Designing a minibinder against ribosomal protein eS6

The site on the small ribosomal subunit protein eS6 from Halobacteria posed a mixed chemical problem. Its strands and glycine-rich loops presented backbone groups, small nonpolar side chains and charges of both signs, and a 70-residue minibinder had to fit this surface while replacing the hydrogen bonds it would otherwise make with water. All structures and outcomes here were predicted, and none was measured.

Target sequence: MASFTVVVGDPDSGMAYQLEAEDQDANRFIGKSIGDEVDGGSVGLDGYTLEITGGSDEAGRPLNGEVAGPNLQEVLMTGRQTGYHPERDGERRRITVRGREVSDAVAQINASITERGSADVDDLLGEGEDDE

Starting binder sequence: GRLNDNYYYKFNEKTGRIEVSKDEEDRRIFREFIEKYGLEDYTVVELMNDLSSSPSDVYQKFKEFYLERR

Predicted complex (target, then binder):
């Protein structure tokens, strides 16, 4: 059974939410890639649309949008991008990355809200409730 | 979008992962981290991706920075 941590960024509010997708909800992410959209209902955000922007596997290796498929690949990082921010121009590093396609090997998916539903995010997630 | 005070994180020693935080002390630590390493120009997307990537320099620096202060 698949399980993902899904970190959702809200560009309007500037908030980030760490959410979970399990089983049937997690299966909705399998096979999608960086740049693809997913129904927010998969993480409790009914009426919202999310775009997959990145992620990492259980060992912390990042998904790379320029590598096809779900498998590991070593890439030469030459400019500012995920996993590589050189201190000098021209500095390069070989980094093992995972392809852009979500699979069971992925542990965390990073996503951003691209379309909003009618309800507030906090109301859908129950984050505005008092402890009573 | 640009970074702002509403996106902040903590390091979880049990999992080895950097996680979203709602703790005000973590907010202060994260803001100080951003200022110390000059990360104000990162987009939210770039930051989320780097913090979830254990090989990244940003992940390693935040892990060290956070553990020294928490």
């Amino acid at each position: 059974m698949a399980s993902f941590t899904v970190v959702v960024g809200d560009p309007d509010s500037g908030m980030a939410y760490q959410l979970e997708a399990e089983d049937q909800d997690a299966n909705r992410f399998i096979g999608k890639s960086i740049g693809d959209e997913v129904d927010g209902g998969s993480v409790g955000l009914d009426g919202y649309t999310l775009e997959i922007t990145g992620g990492s596997d259980e060992a912390g290796r990042p998904l790379n949008g320029e590598v096809a498929g779900p498998n590991l690949q070593e890439v030469l990082m030459t400019g500012r991008q995920t996993g590589y921010h050189p201190e000098r121009d021209g500095e390069r590093r070989r980094i093992t990355v995972r392809g852009r396609e979500v699979s069971d090997a992925v542990a965390q998916i990073n996503a951003s809200i691209t379309e909003r539903g009618s309800a507030d995010v906090d109301d859908l997630l129950g984050e505005g409730e008092d402890d009573e | 979008g640009r970074l702002n005070d509403n996106y902040y994180y903590k390091f979880n020693e049990k999992t080895g992962r950097i996680e979203v935080s709602k703790d005000e002390e973590d907010r202060r630590i994260f803001r100080e981290f951003i200022e110390k390493y000059g990360l104000e120009d990162y987009t939210v997307v770039e930051l989320m991706n780097d913090l979830s990537s254990s090989p990244s320099d940003v992940y390693q620096k935040f892990k060290e920075f956070y553990l020294e202060r928490r």

Each variant was made from the running best and compared with it, beginning with the starting design.

R17K changed an arginine in the binder's second strand that hydrogen bonded to target S56 and the backbone of target D57. The variant ranked worse. Lysine made neither bond and only grazed target E58, and a salt bridge between binder K22 and target E127 was also lost. The amine probably lacked the reach and spread of donors that the guanidinium group offered.

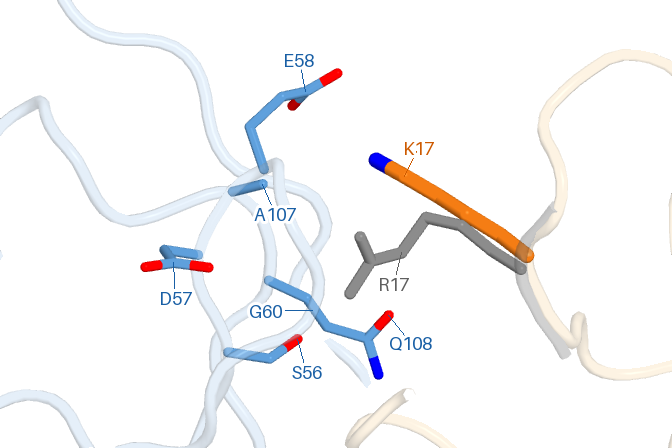
R17K is shown near target S56, D57 and E58, with the old side chain gray, the new one orange and target residues blue. Dashes in these pictures mark polar contacts in a single prediction; a bond that most other predictions lack is treated as absent in the text.

S54K replaced a binder loop serine that hydrogen bonded to the backbone of target A59 and G60. It ranked better and became the running best. Lysine gave up the A59 bond but kept the backbone bond to G60 and lay against that glycine. Elsewhere, binder Y42 traded its bond to target H85 for bonds to the backbone of G83 and Y84, and binder V58 met target Y84. The gain may have come from local packing or from this wider rearrangement.

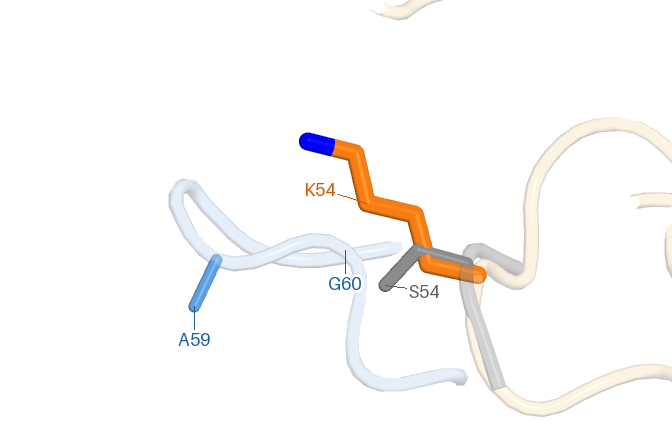
S54K is shown beside target A59 and G60.

Y7A trimmed a binder loop tyrosine that rested against target G14, M15 and A16. This variant ranked far better and was carried forward. Alanine still touched M15 and A16, and its backbone now hydrogen bonded to that of G14. Binder D50 gained a bond to the backbone of target G83, although contacts with target Y84 were lost. Removing the ring probably let the two main chains approach closely enough to pair.

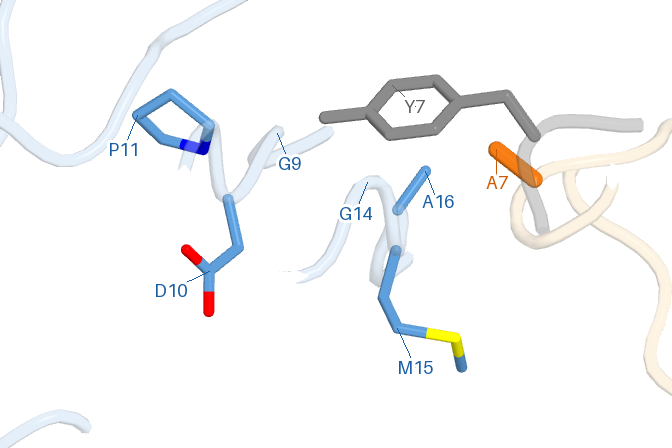
Y7A is shown with target G14, M15 and A16.

N6Y and S56Q altered two binder loops together. N6 had hydrogen bonded to the backbone of target S13 and touched G14 and M15, while binder S56 sat against target G83. The pair ranked far worse. Glutamine added a bond to the G83 backbone, but tyrosine only brushed S13, G14 and M15. Loss of the asparagine's contacts was a plausible cause, though neither mutation was tested alone.

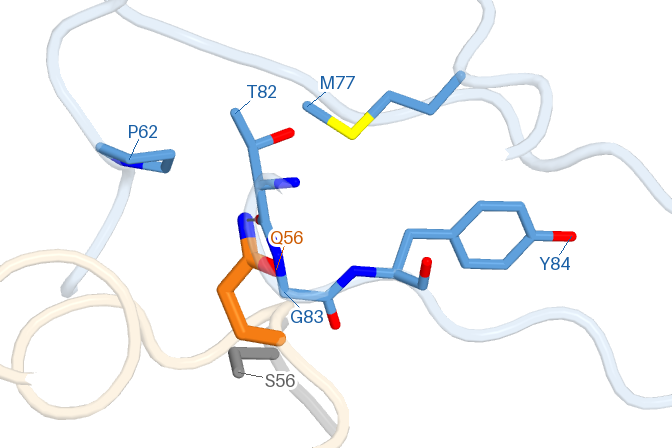
S56Q is shown near target T82, G83 and Y84.

S52G removed a side chain from the binder's second helix, where serine hydrogen bonded to target N110 and, through its backbone, to target S56. The result ranked far worse. Glycine preserved only the backbone bond. The hydroxyl's bond to N110 therefore seemed important, and glycine's flexibility may also have weakened the helix.

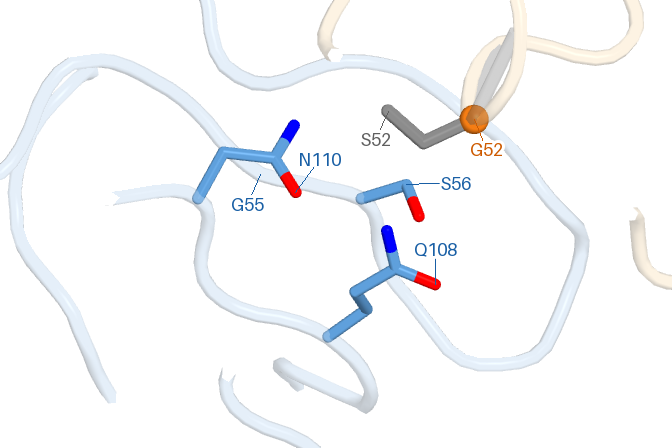
S52G is shown with target S56, Q108 and N110.

Y42G was combined with S56E, both in binder loops. The tyrosine had leaned on target H85 and hydrogen bonded to it, and the serine had touched target G83. Together they ranked far worse. Glutamate bonded to the backbone of G83 and Y84, but glycine held no lasting contact, the binder shifted, and binder D57 lost its salt bridge to target R93. Either the missing ring or the larger, charged residue at position 56 could have caused the shift.

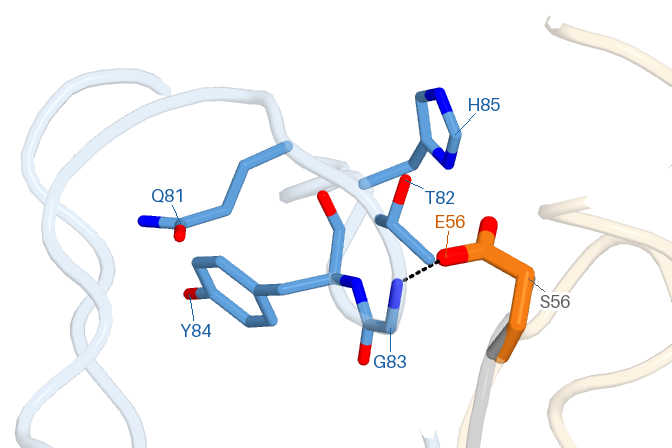
S56E is shown beside target G83, Y84 and H85.

S52L put leucine in place of the helical serine that bonded to target N110 and S56. It ranked far worse than the running best. Leucine kept the backbone bond to S56 and reached target Q108, but the bond to N110 disappeared, as did the one from the backbone of binder M48 to N110. With both glycine and leucine faring badly, the position appeared to need a small hydrogen-bonding side chain.

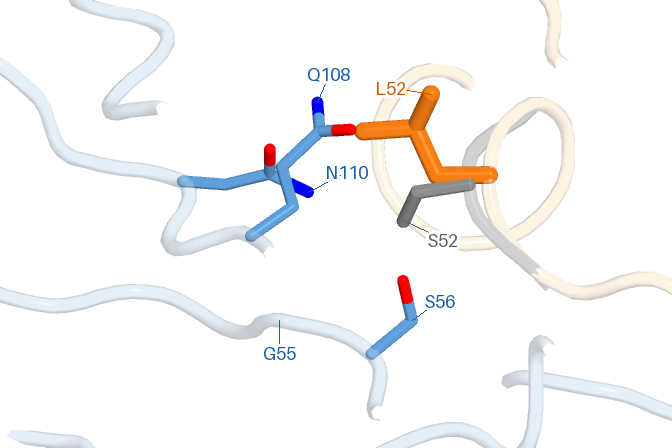
S52L is shown among target S56, Q108 and N110.

N4I and A7Y changed loop residues near the binder's N terminus. N4 had only skimmed target S13 and G14, whereas A7 paired with the G14 backbone and touched M15 and A16. This combination ranked far worse. Isoleucine found no stable partner, and tyrosine merely rested on G14 without the backbone bond. The result agreed with the earlier preference for alanine over tyrosine, although N4I may have added to the cost.

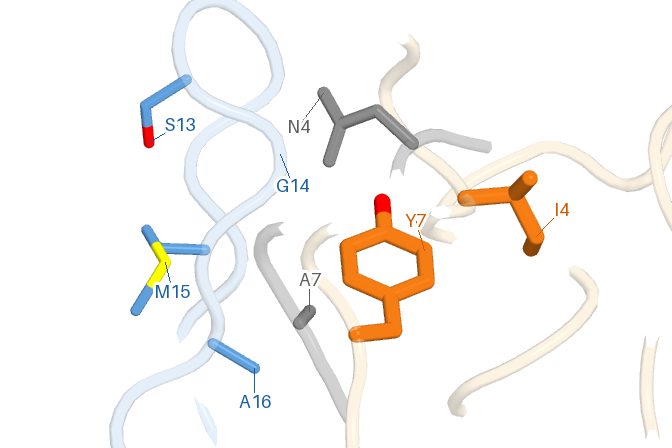
A7Y and N4I are shown with target S13, G14, M15 and A16.

M48W enlarged a residue of the binder's second helix that lay against target V7 and N110 and bonded to N110 through its backbone. The variant ranked worse. Tryptophan kept V7 and the backbone bond, and its packing moved from N110 to target A16. Binder N6 lost its contacts with target S13, G14 and M15, while binder N4 took up S13 and G14. The rigid indole may have crowded the neighbouring binder loop.

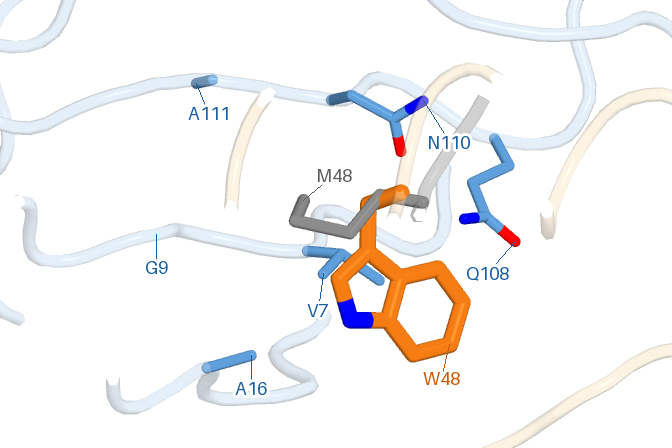
M48W is shown near target V7, A16 and N110.

V20I and D50I were introduced together. In the binder's second strand, V20 touched target A16 and Q18 and made a backbone bond to Q18; in the second helix, D50 bonded to target H85 and the G83 backbone. The double mutant ranked worse. I20 kept the valine's contacts and added target V7, while I50 lay against T82 and G83 without hydrogen bonds. Losing those polar contacts may have outweighed the added packing, but the two effects were not separated.

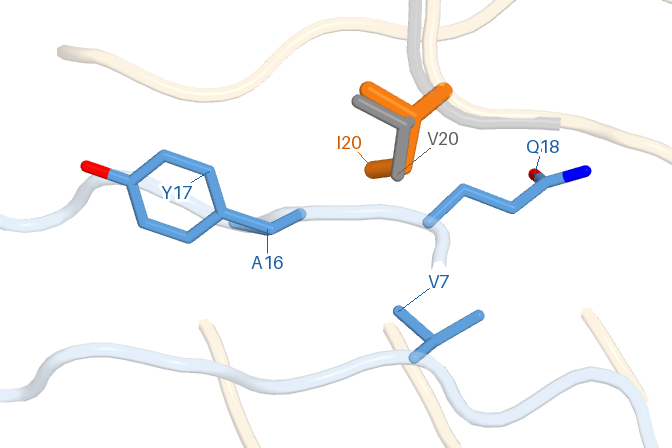
V20I is shown with target V7, A16 and Q18.

Y42D exchanged the binder loop tyrosine, which touched and hydrogen bonded to target H85, for a short acid. It ranked worse. Aspartate left H85 and formed a salt bridge with target R80. That charge pair apparently did not repay the loss of the ring and its hydroxyl, perhaps because water competes well for charged groups.

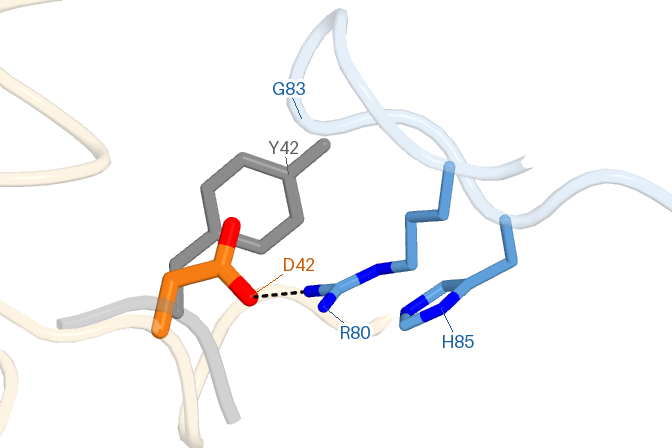
Y42D is shown beside target R80, G83 and H85.

D50N neutralised the helical aspartate that bonded to target H85 and the G83 backbone. The variant ranked about the same, and the running best was retained. Asparagine bonded to the backbone of target R80 and G83, and binder D41 and E46 gained salt bridges to R80. A negative charge at position 50 thus seemed dispensable when the side chain could still hydrogen bond.

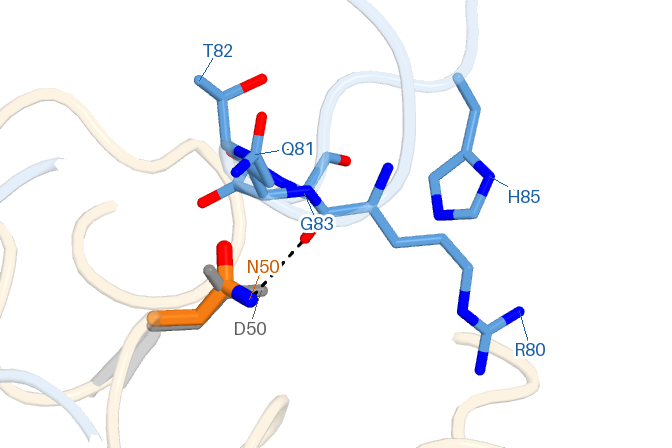
D50N is shown with target R80, G83 and H85.

V20S and S53W replaced the binder's strand valine, which touched target A16 and Q18, and a loop serine that sat against target P62. They ranked far worse. The binder could no longer be placed reliably on the target, so there were no new contacts to interpret. Lost nonpolar packing at position 20 and excess bulk at position 53 were both possible causes.

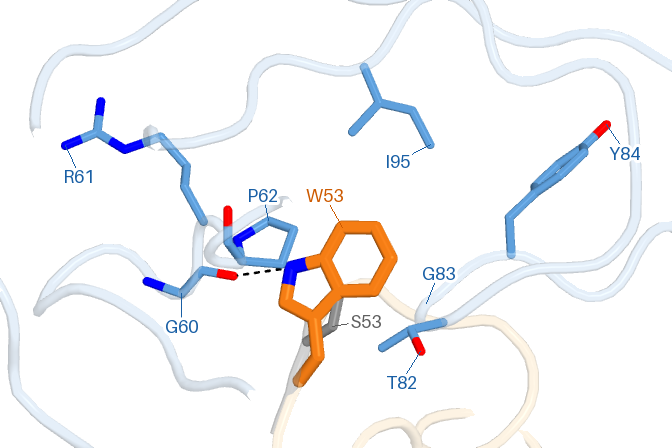
S53W is shown near target P62, G83 and I95.

E19F changed a glutamate in the binder's second strand that lay alongside target Q18. The mutation ranked worse. Phenylalanine touched the same residue and nothing new, so the contacts did not explain the decline.

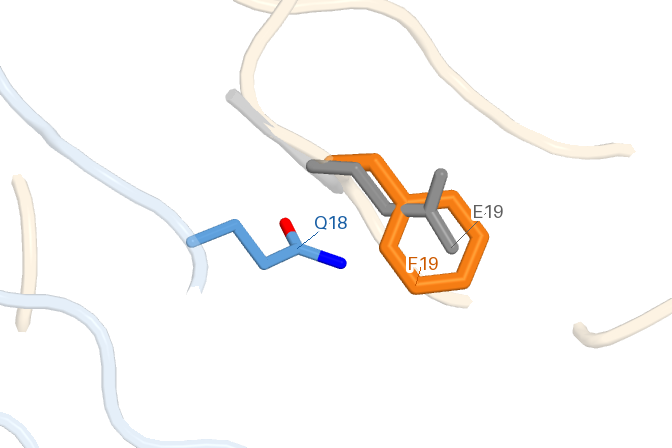
E19F is shown next to target Q18.

N49R lengthened a residue in the binder's second helix that hydrogen bonded to target N110 and the T53 backbone and touched T82. Against the running best, it ranked worse. Arginine made only glancing contact with target Q81 and N110, and binder R17 lost a bond to the backbone of target E58. The short amide probably fitted between T53 and N110 in a way that the long cation could not.

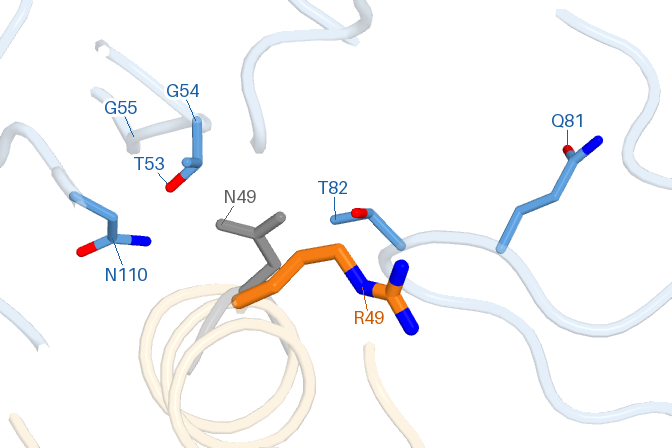
N49R is shown among target T53, Q81, T82 and N110.

K22Y was paired with Y42D in the binder's loops. By this point K22 had no persistent target contact, while Y42 engaged target H85. This variant ranked far worse, and its position on the target was too uncertain to assign contacts. Because Y42D alone had cost less, K22Y probably added to the damage, either by itself or in combination.

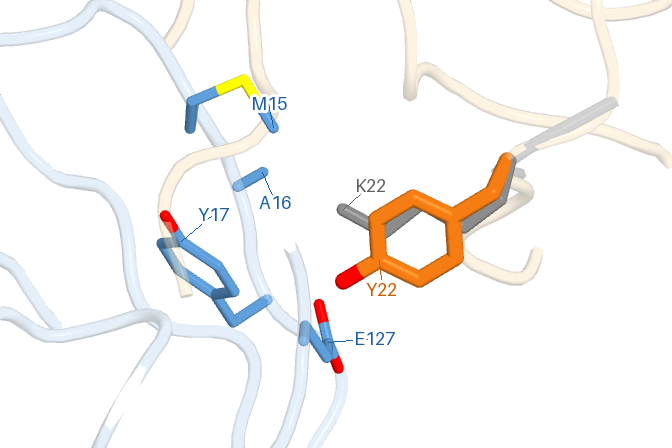
K22Y is shown near target M15, Y17 and E127, with the variant laid onto the earlier design's pose.

V20I was paired with V44Q. The binder's strand valine touched target A16 and Q18, whereas V44, in the second helix, had no regular partner on the target. The variant ranked better and became the running best. Isoleucine again added target V7, and glutamine hydrogen bonded to the backbone of target G14 and M15. Binder N4 also gained a bond to the target S13 backbone, and binder E46 a salt bridge to target R80. Both the added packing and the new bonds could have helped, and neither mutation was tested alone.

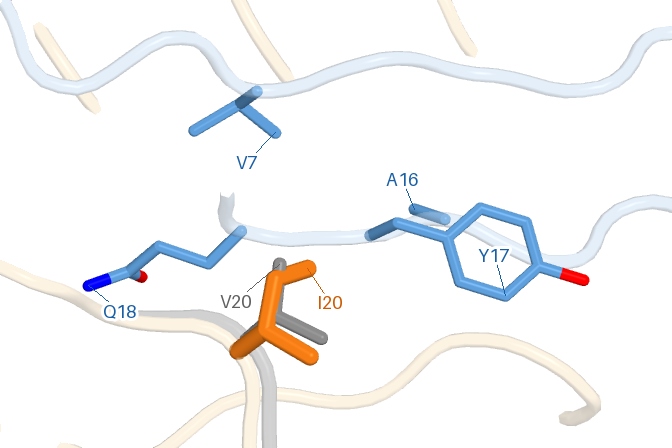
V20I is shown against target V7, A16 and Q18.

That variant was the best overall. It carried Y7A, V20I, V44Q and S54K, ranked far better than the starting design, and had a confidently predicted interface.

Final binder sequence: GRLNDNAYYKFNEKTGRIEISKDEEDRRIFREFIEKYGLEDYTQVELMNDLSSKPSDVYQKFKEFYLERR

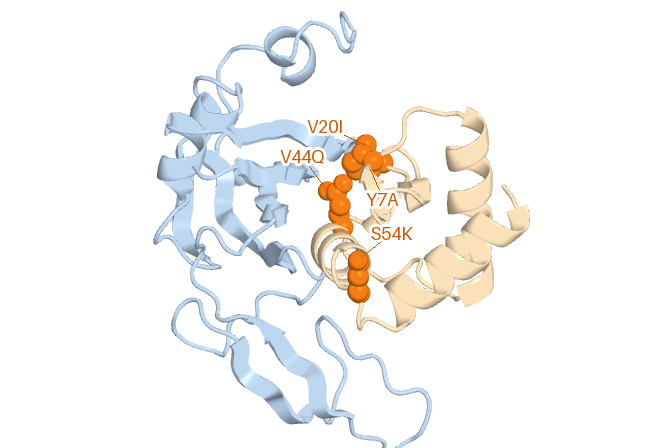
The whole final complex is shown with the target pale blue, the binder pale orange and the side chains that differ from the start as orange spheres.

Overall, the predictions favored a binder that hydrogen bonded to the target's backbone with closely fitting residues. Along target S13 to A16, this meant a small alanine at binder position 7, accompanied in the best design by the amides N6 and Q44. The nonpolar patch around target V7 and A16 suited a flexible methionine at binder position 48 and accommodated valine or isoleucine at 20. Around target N110, the predictions favored the short polar binder residues N49 and S52. They also favored arginine at binder position 17 to reach target S56 and D57, lysine over serine at 54 beside target G60, tyrosine at 42 against target H85, and aspartate or asparagine at 50 facing target G83.

The changes to avoid, by the same predictions, were aromatic rings at binder positions 7, 19 and 48 and substitutions that removed the side-chain hydrogen bonds at 17, 42, 49 or 52. Larger residues at 6, 22, 53 and 56 were suspect, but appeared only in double mutants. A new contact or salt bridge often failed to improve a design when it came at the expense of an existing, well-fitted polar interaction.